Shaping a minibinder against a LuxR family regulator

A helical valine, set just after a serine and an arginine, gives this binding site a hydrophobic knob with polar groups beside it. The target is a LuxR family transcriptional regulator from Bacillales, possibly a single domain of it, and the binder is a helical miniprotein of 82 residues. Every structure and binding outcome here is a computed prediction, and none comes from an experiment.

Target sequence: MAMHLSEKEKEVAILVAQGMKDIEIAQRLFISRRRVGEIIFSIKVKWEIISRVQIGILACHLGWVCPPVDALYDEVRQHKRGLTYA

Starting binder: SEEERAELRRRIIAAYAQQLSAPVAQDEEESDEELERYYRREARDAWRALNALLRELGLPPISYRRLERLAKRIARELRRAQ

Co-folded model of the target and the binder:
Amino acid sequence: MAMHLSEKEKEVAILVAQGMKDIEIAQRLFISRRRVGEIIFSIKVKWEIISRVQIGILACHLGWVCPPVDALYDEVRQHKRGLTYA
Amino acid sequence: SEEERAELRRRIIAAYAQQLSAPVAQDEEESDEELERYYRREARDAWRALNALLRELGLPPISYRRLERLAKRIARELRRAQ
């Protein structure tokens, strides 16, 4: 069952998806870095995921925020002539 | 189609690599060694999660080395753009 995130958890998930470091998130939200880590752990438990990276992927999938993946994706594609992802 | 599946795979890998390329720091007072251990742990977990997703979708996996190289390249390009 997909668990609901609290409003604070959603705020943290969005900042994670934007690439912020824990200390930057803590400063932005006026909470301790330790509290940020606790919130991230709670998100991982609720969403049944193991990696911080998955928080960003899922936040984008839910339509909350997406990084400029298309721009970076195009750059990667332009440089990968003959390369394979194996 | 095969082209659509290959494009889907590339987009998923790029999304993981982009997220992995973002700086992650647990404590600014920690040494660079501790920051590197944290990054290595996050990269391995991300690689495992990515390949589990690719496998579920019936798409070819990616090696840890290739994902790591892609993430590092993206990180360099992001720093140069700033």

At the start, binder residues Tyr16, Gln19, Leu20 and Ala46 surround that valine, the target's Val53. Each variant is built from, and compared with, the best design so far, called the working design. Mutations are always in the binder.

Ala22 to Asn, in helix 1, makes the modelled interaction much stronger and gives a new working design. Both side chains rest against target Gly19, so the local contact explains little. The binder shifts, however: its Tyr39 reaches target Asp22 and Arg52, and its Glu42 backbone hydrogen bonds to target Ser51, while Tyr16 and Gln19 give up some contacts. The gain may come from this repositioning.

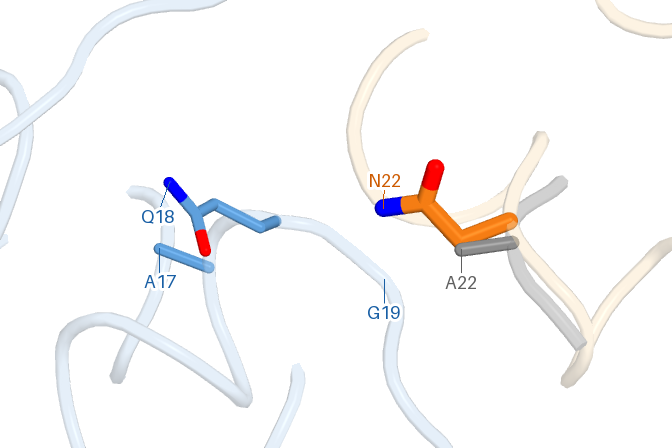
Ala22 to Asn, with the old side chain gray, the new one orange, and target Ala17, Gln18 and Gly19 blue. The close-ups each come from a single predicted structure, whose polar contacts are dashed; some don't hold up in repeat predictions, and the text doesn't count them.

Ala15 to Met with Ala46 to His is predicted to impair binding severely. Ala15 only grazes target Ile57, whereas Ala46 sits against target Val53. The variant cannot be placed reliably on the target. Crowding is plausible, but either mutation could be responsible.

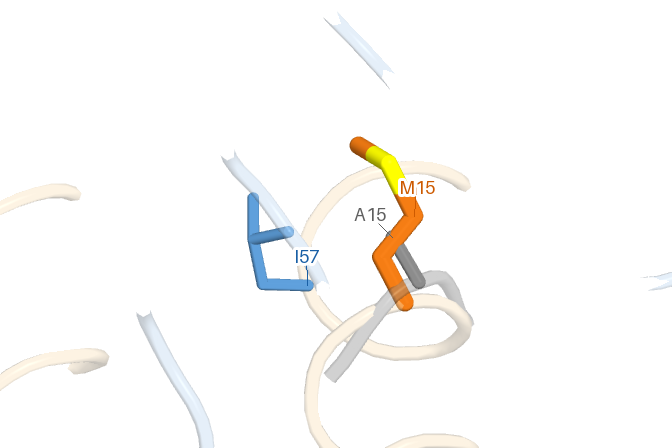
Ala15 to Met, overlaid on the earlier pose beside target Ile57.

Pro23 to Val with Arg66 to Trp is expected to help, and both are carried forward. Val23 lies against target Arg52, where proline had no lasting partner, and the binder resettles so that Tyr16 regains target Val53 and Gln19 again bonds to the backbone of target Ala17. Trp66 makes no steady contact. This suggests position 23 matters more, though the pairing leaves that open.

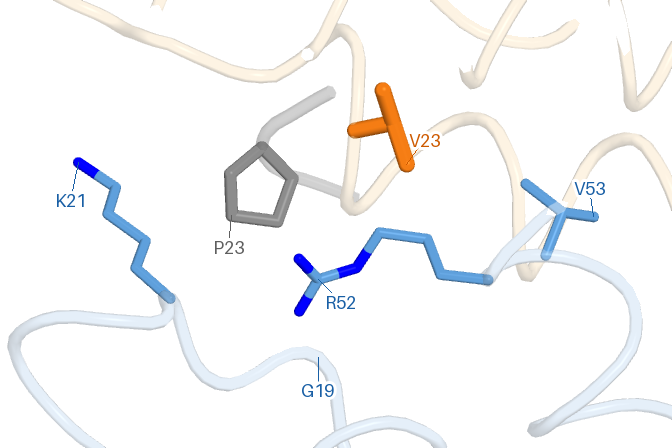
Pro23 to Val, with target Gly19, Lys21, Arg52 and Val53.

With Glu42 to Gln and Arg73 to His, the modelled interaction gets weaker. In helix 2, Glu42 forms a salt bridge with target Lys44, which the neutral amide reduces to a hydrogen bond. In helix 3, His73 still touches target His79 but lacks the arginine's hydrogen bond to it. Either loss could contribute.

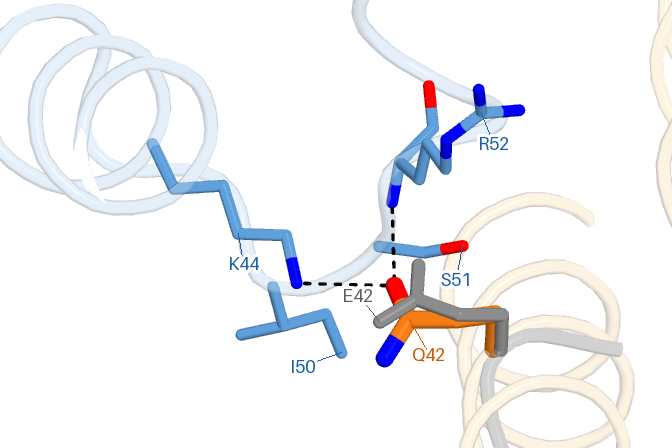
Glu42 to Gln, with target Lys44, Ile50, Ser51 and Arg52.

Gln19 to Glu together with Ile74 to Leu is expected to hurt. Glu19 lies against target Gly56 and Ile57, losing glutamine's contact with Val53 and its bond to the Ala17 backbone. A carboxylate cannot donate a hydrogen bond to a backbone carbonyl, which may explain the cost. Position 74 has little contact in either form.

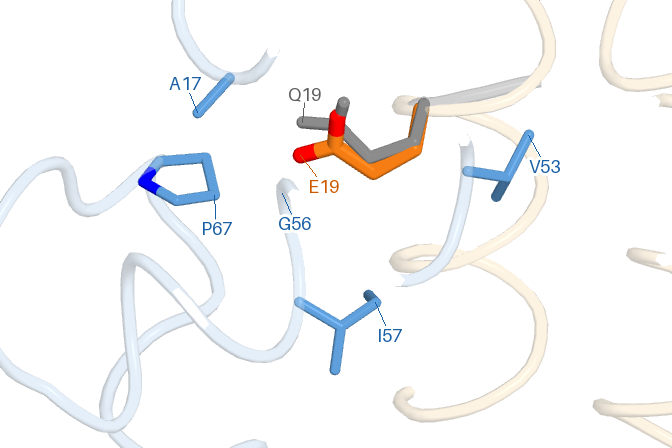
Gln19 to Glu, overlaid on the new pose with target Ala17, Val53, Gly56 and Ile57.

Asp45 to Thr is predicted to impair binding. Threonine keeps the contact with target Ile50 and adds Ser51, while binder Glu42 loses its side-chain bond to that serine. A side chain branched at its beta carbon may be an awkward fit at this point in helix 2.

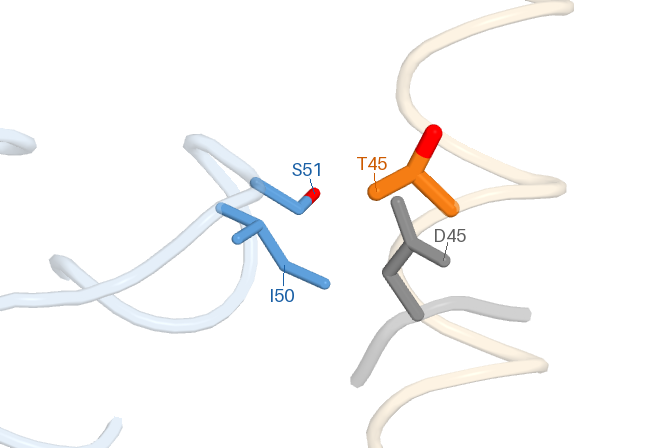
Asp45 to Thr, beside target Ile50 and Ser51.

Combining Gln19 to Phe with Ala46 to Gln makes the modelled interaction far weaker, and no dependable arrangement of the complex emerges. Both original residues touch target Val53, so two larger side chains may overfill the space around it. Phenylalanine also cannot supply glutamine's hydrogen bond.

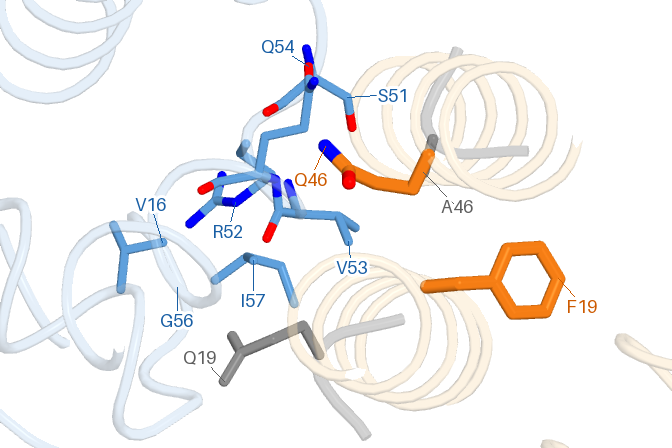
Gln19 to Phe and Ala46 to Gln, overlaid on the earlier pose near target Ser51, Val53 and Gly56.

Asp45 to Pro is expected to hurt badly. Proline still touches target Ile50, but the binder moves, taking its Ala49 off Ile50 and bringing its Tyr38 against target Arg52. Proline lacks the backbone NH that a helix relies on, so distortion of helix 2 is a likely cause.

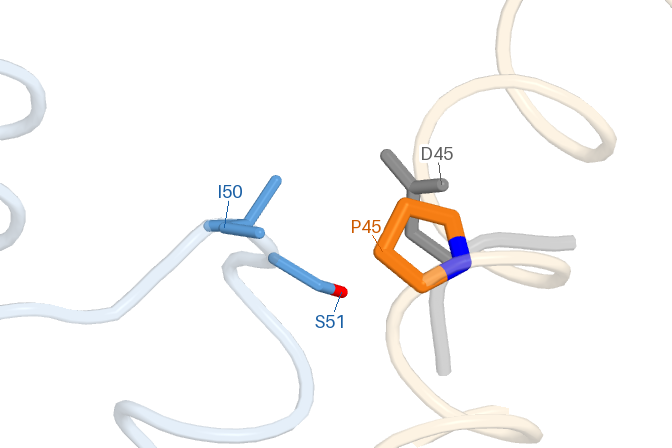
Asp45 to Pro, beside target Ile50 and Ser51.

Glu42 to Asp leaves predicted binding about the same, and the working design keeps Glu42. The shorter acid preserves the salt bridge to target Lys44 and the hydrogen bonds to Ser51 and Arg52. Set beside the glutamine variant, this suggests that charge matters more here than length.

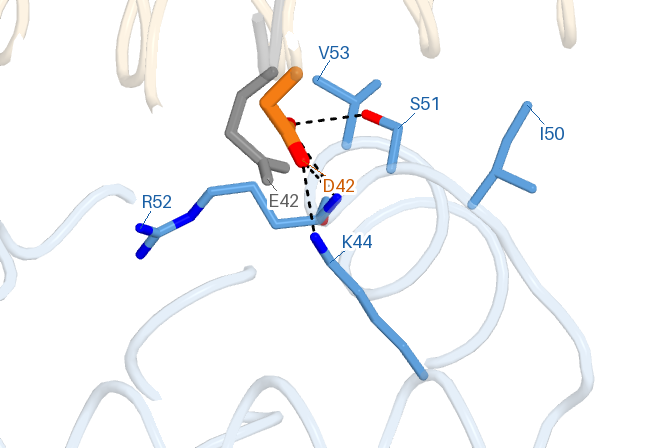
Glu42 to Asp, with target Lys44, Ser51 and Arg52.

Leu35 to Gln makes no appreciable difference to the modelled interaction and is not adopted. Glutamine settles against target Arg33, which leucine only brushes, but binder Leu20 comes off target Val53. The two effects may cancel.

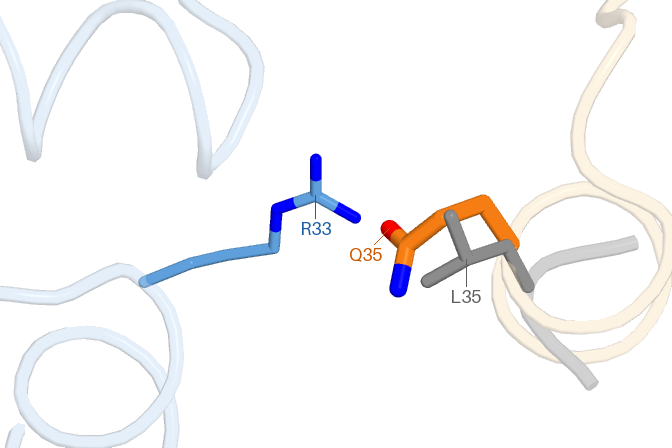
Leu35 to Gln, beside target Arg33.

The modelled interaction weakens with Tyr39 to Gln and Glu77 to Ala. Tyr39 hydrogen bonds to target Arg33, whereas the shorter glutamine finds no regular partner. Position 77 has no stable contact before or after. Losing the tyrosine's reach is a reasonable explanation, although the binder also shifts, bringing its Leu78 onto target Leu72.

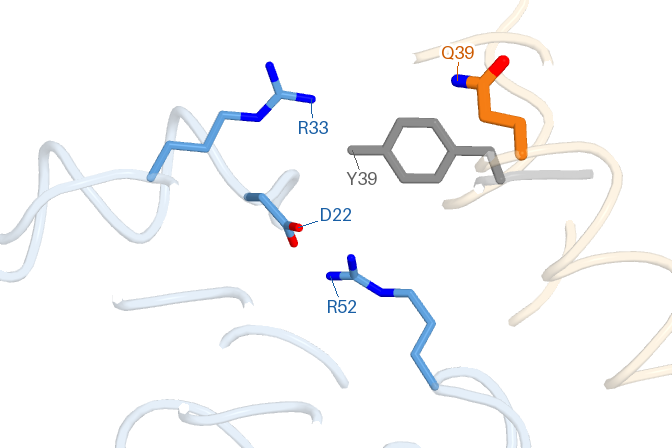
Tyr39 to Gln, with target Asp22, Arg33 and Arg52.

Gln19 to Phe with Asn22 to Glu is predicted to impair binding greatly. The ring lies against target Gly56, Ile57 and Pro67, but the bond to Ala17 and the contact with Val53 disappear. Glu22 adds a hydrogen bond to the backbone of target Gly19. Losing Gln19 may outweigh these new contacts, though the charge at position 22 could also be costly.

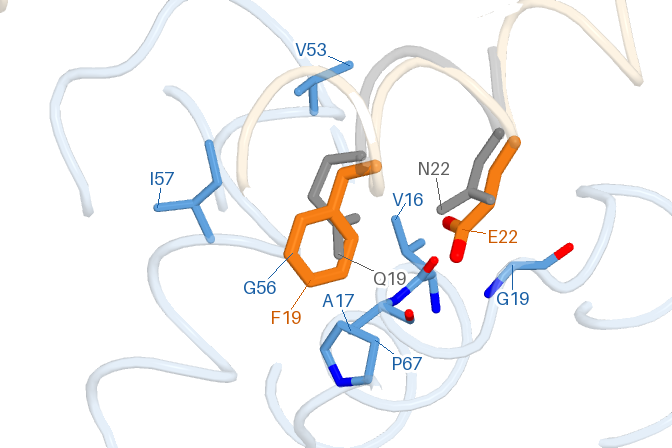
Gln19 to Phe and Asn22 to Glu, with target Ala17, Gly19, Val53, Gly56, Ile57 and Pro67.

Ala15 to Glu is expected neither to help nor to hurt, so alanine stays. The longer side chain reaches a hydrogen bond with target His61, while binder Tyr16 and Leu20 both leave target Val53. A polar gain seems to be paid for in hydrophobic packing.

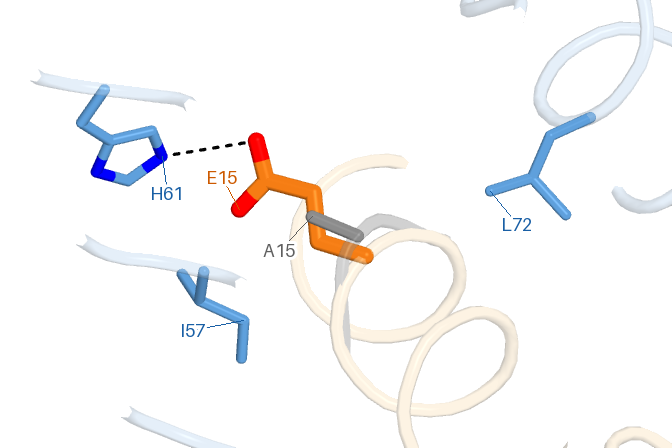
Ala15 to Glu, with target Ile57, His61 and Leu72.

Arg11 to Phe plus Ala49 to Gln makes the modelled interaction much weaker. Phe11 rests on target Tyr73, which the arginine only skims. Ala49 fits against target Ile50 and Gln54, and glutamine keeps only the latter. Position 49 may need a small residue, but the effects of the two mutations cannot be separated.

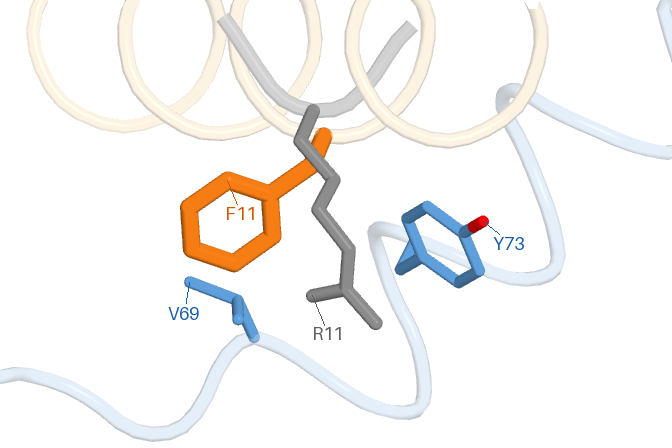
Arg11 to Phe, with target Val69 and Tyr73.

After Ala46 to Gly, predicted binding is essentially unchanged, and the working design stands. Glycine trades the methyl contact on target Val53 for a backbone hydrogen bond to Ser51, while binder Leu20, Glu42 and Ala49 lose contacts. Removing bulk here appears tolerable.

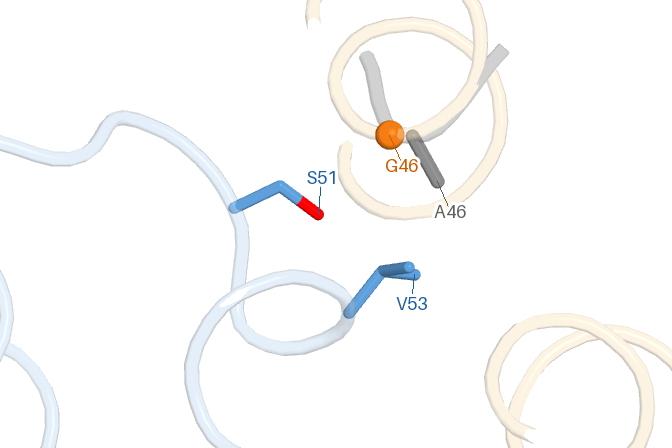
Ala46 to Gly, with target Ser51 and Val53.

Trp66 to Glu has little effect on the modelled interaction and is not kept. Neither residue holds a contact with the target. Indifference to so different a side chain supports the inference that Val23 was the useful half of the earlier pair.

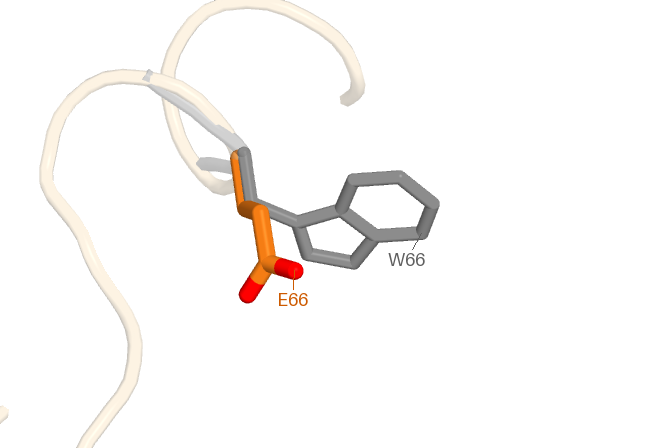
Trp66 to Glu, overlaid on the new pose, with no target residue near enough to draw.

Ala46 to Val with Arg73 to Ala is expected to hurt severely, leaving no trustworthy placement of the binder. Alanine cannot make Arg73's hydrogen bond to target His79, and valine adds bulk against target Val53. Every enlargement of position 46 has ended this way, which points to crowding, although each came with another mutation.

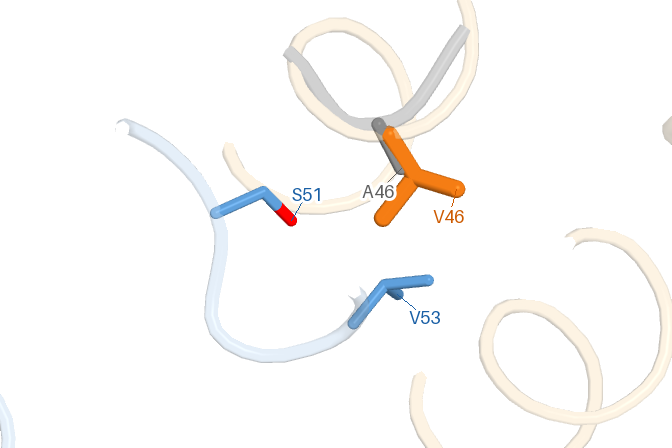
Ala46 to Val, overlaid on the earlier pose with target Ser51 and Val53.

Asp45 to Asn is predicted to improve binding and joins the working design. Asparagine stays against target Ile50 and adds a hydrogen bond to its backbone, probably through the amide donor that aspartate lacks. Binder Glu42 loses its side-chain bond to target Ser51 here too, so that loss alone is unlikely to explain the threonine result.

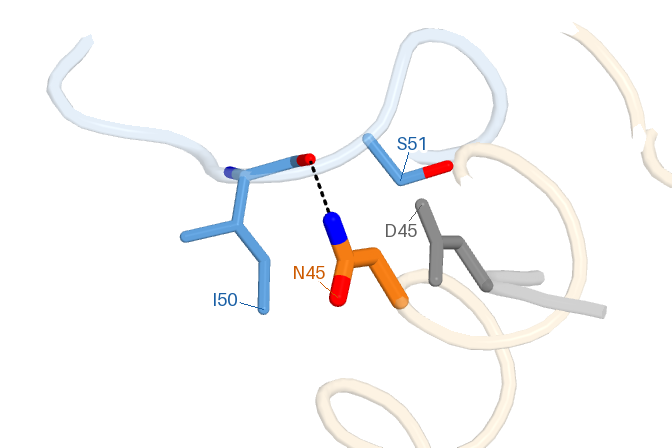
Asp45 to Asn, beside target Ile50 and Ser51.

This last variant is the best overall, carrying Ala22 to Asn, Pro23 to Val, Asp45 to Asn and Arg66 to Trp. Its interface is modelled with confidence, and its predicted binding is far better than that of the start.

Final binder: SEEERAELRRRIIAAYAQQLSNVVAQDEEESDEELERYYRREARNAWRALNALLRELGLPPISYRWLERLAKRIARELRRAQ

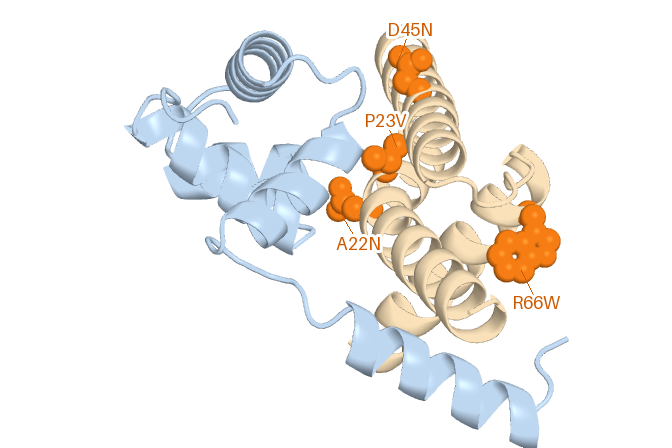
The final complex, with the target pale blue, the binder pale orange and the side chains that differ from the start as orange spheres.

The predictions favor a binder that encloses target Val53 with hydrophobic Tyr16 and Leu20 and a very small residue at 46, while Val23 meets target Arg52 and Ala49 meets Ile50 and Gln54. Around this patch they favor neutral amides at binder positions 19, 22 and 45, which bond to the target backbone at Ala17, Gly19 and Ile50. An acid of either length at 42 suits target Lys44, and tyrosine at 39 reaches target Asp22 and Arg33. They disfavor proline or threonine at 45 and, on the less certain evidence of paired mutations, added bulk at 46 or 49 and the replacement of Gln19 by an acid or an aromatic ring.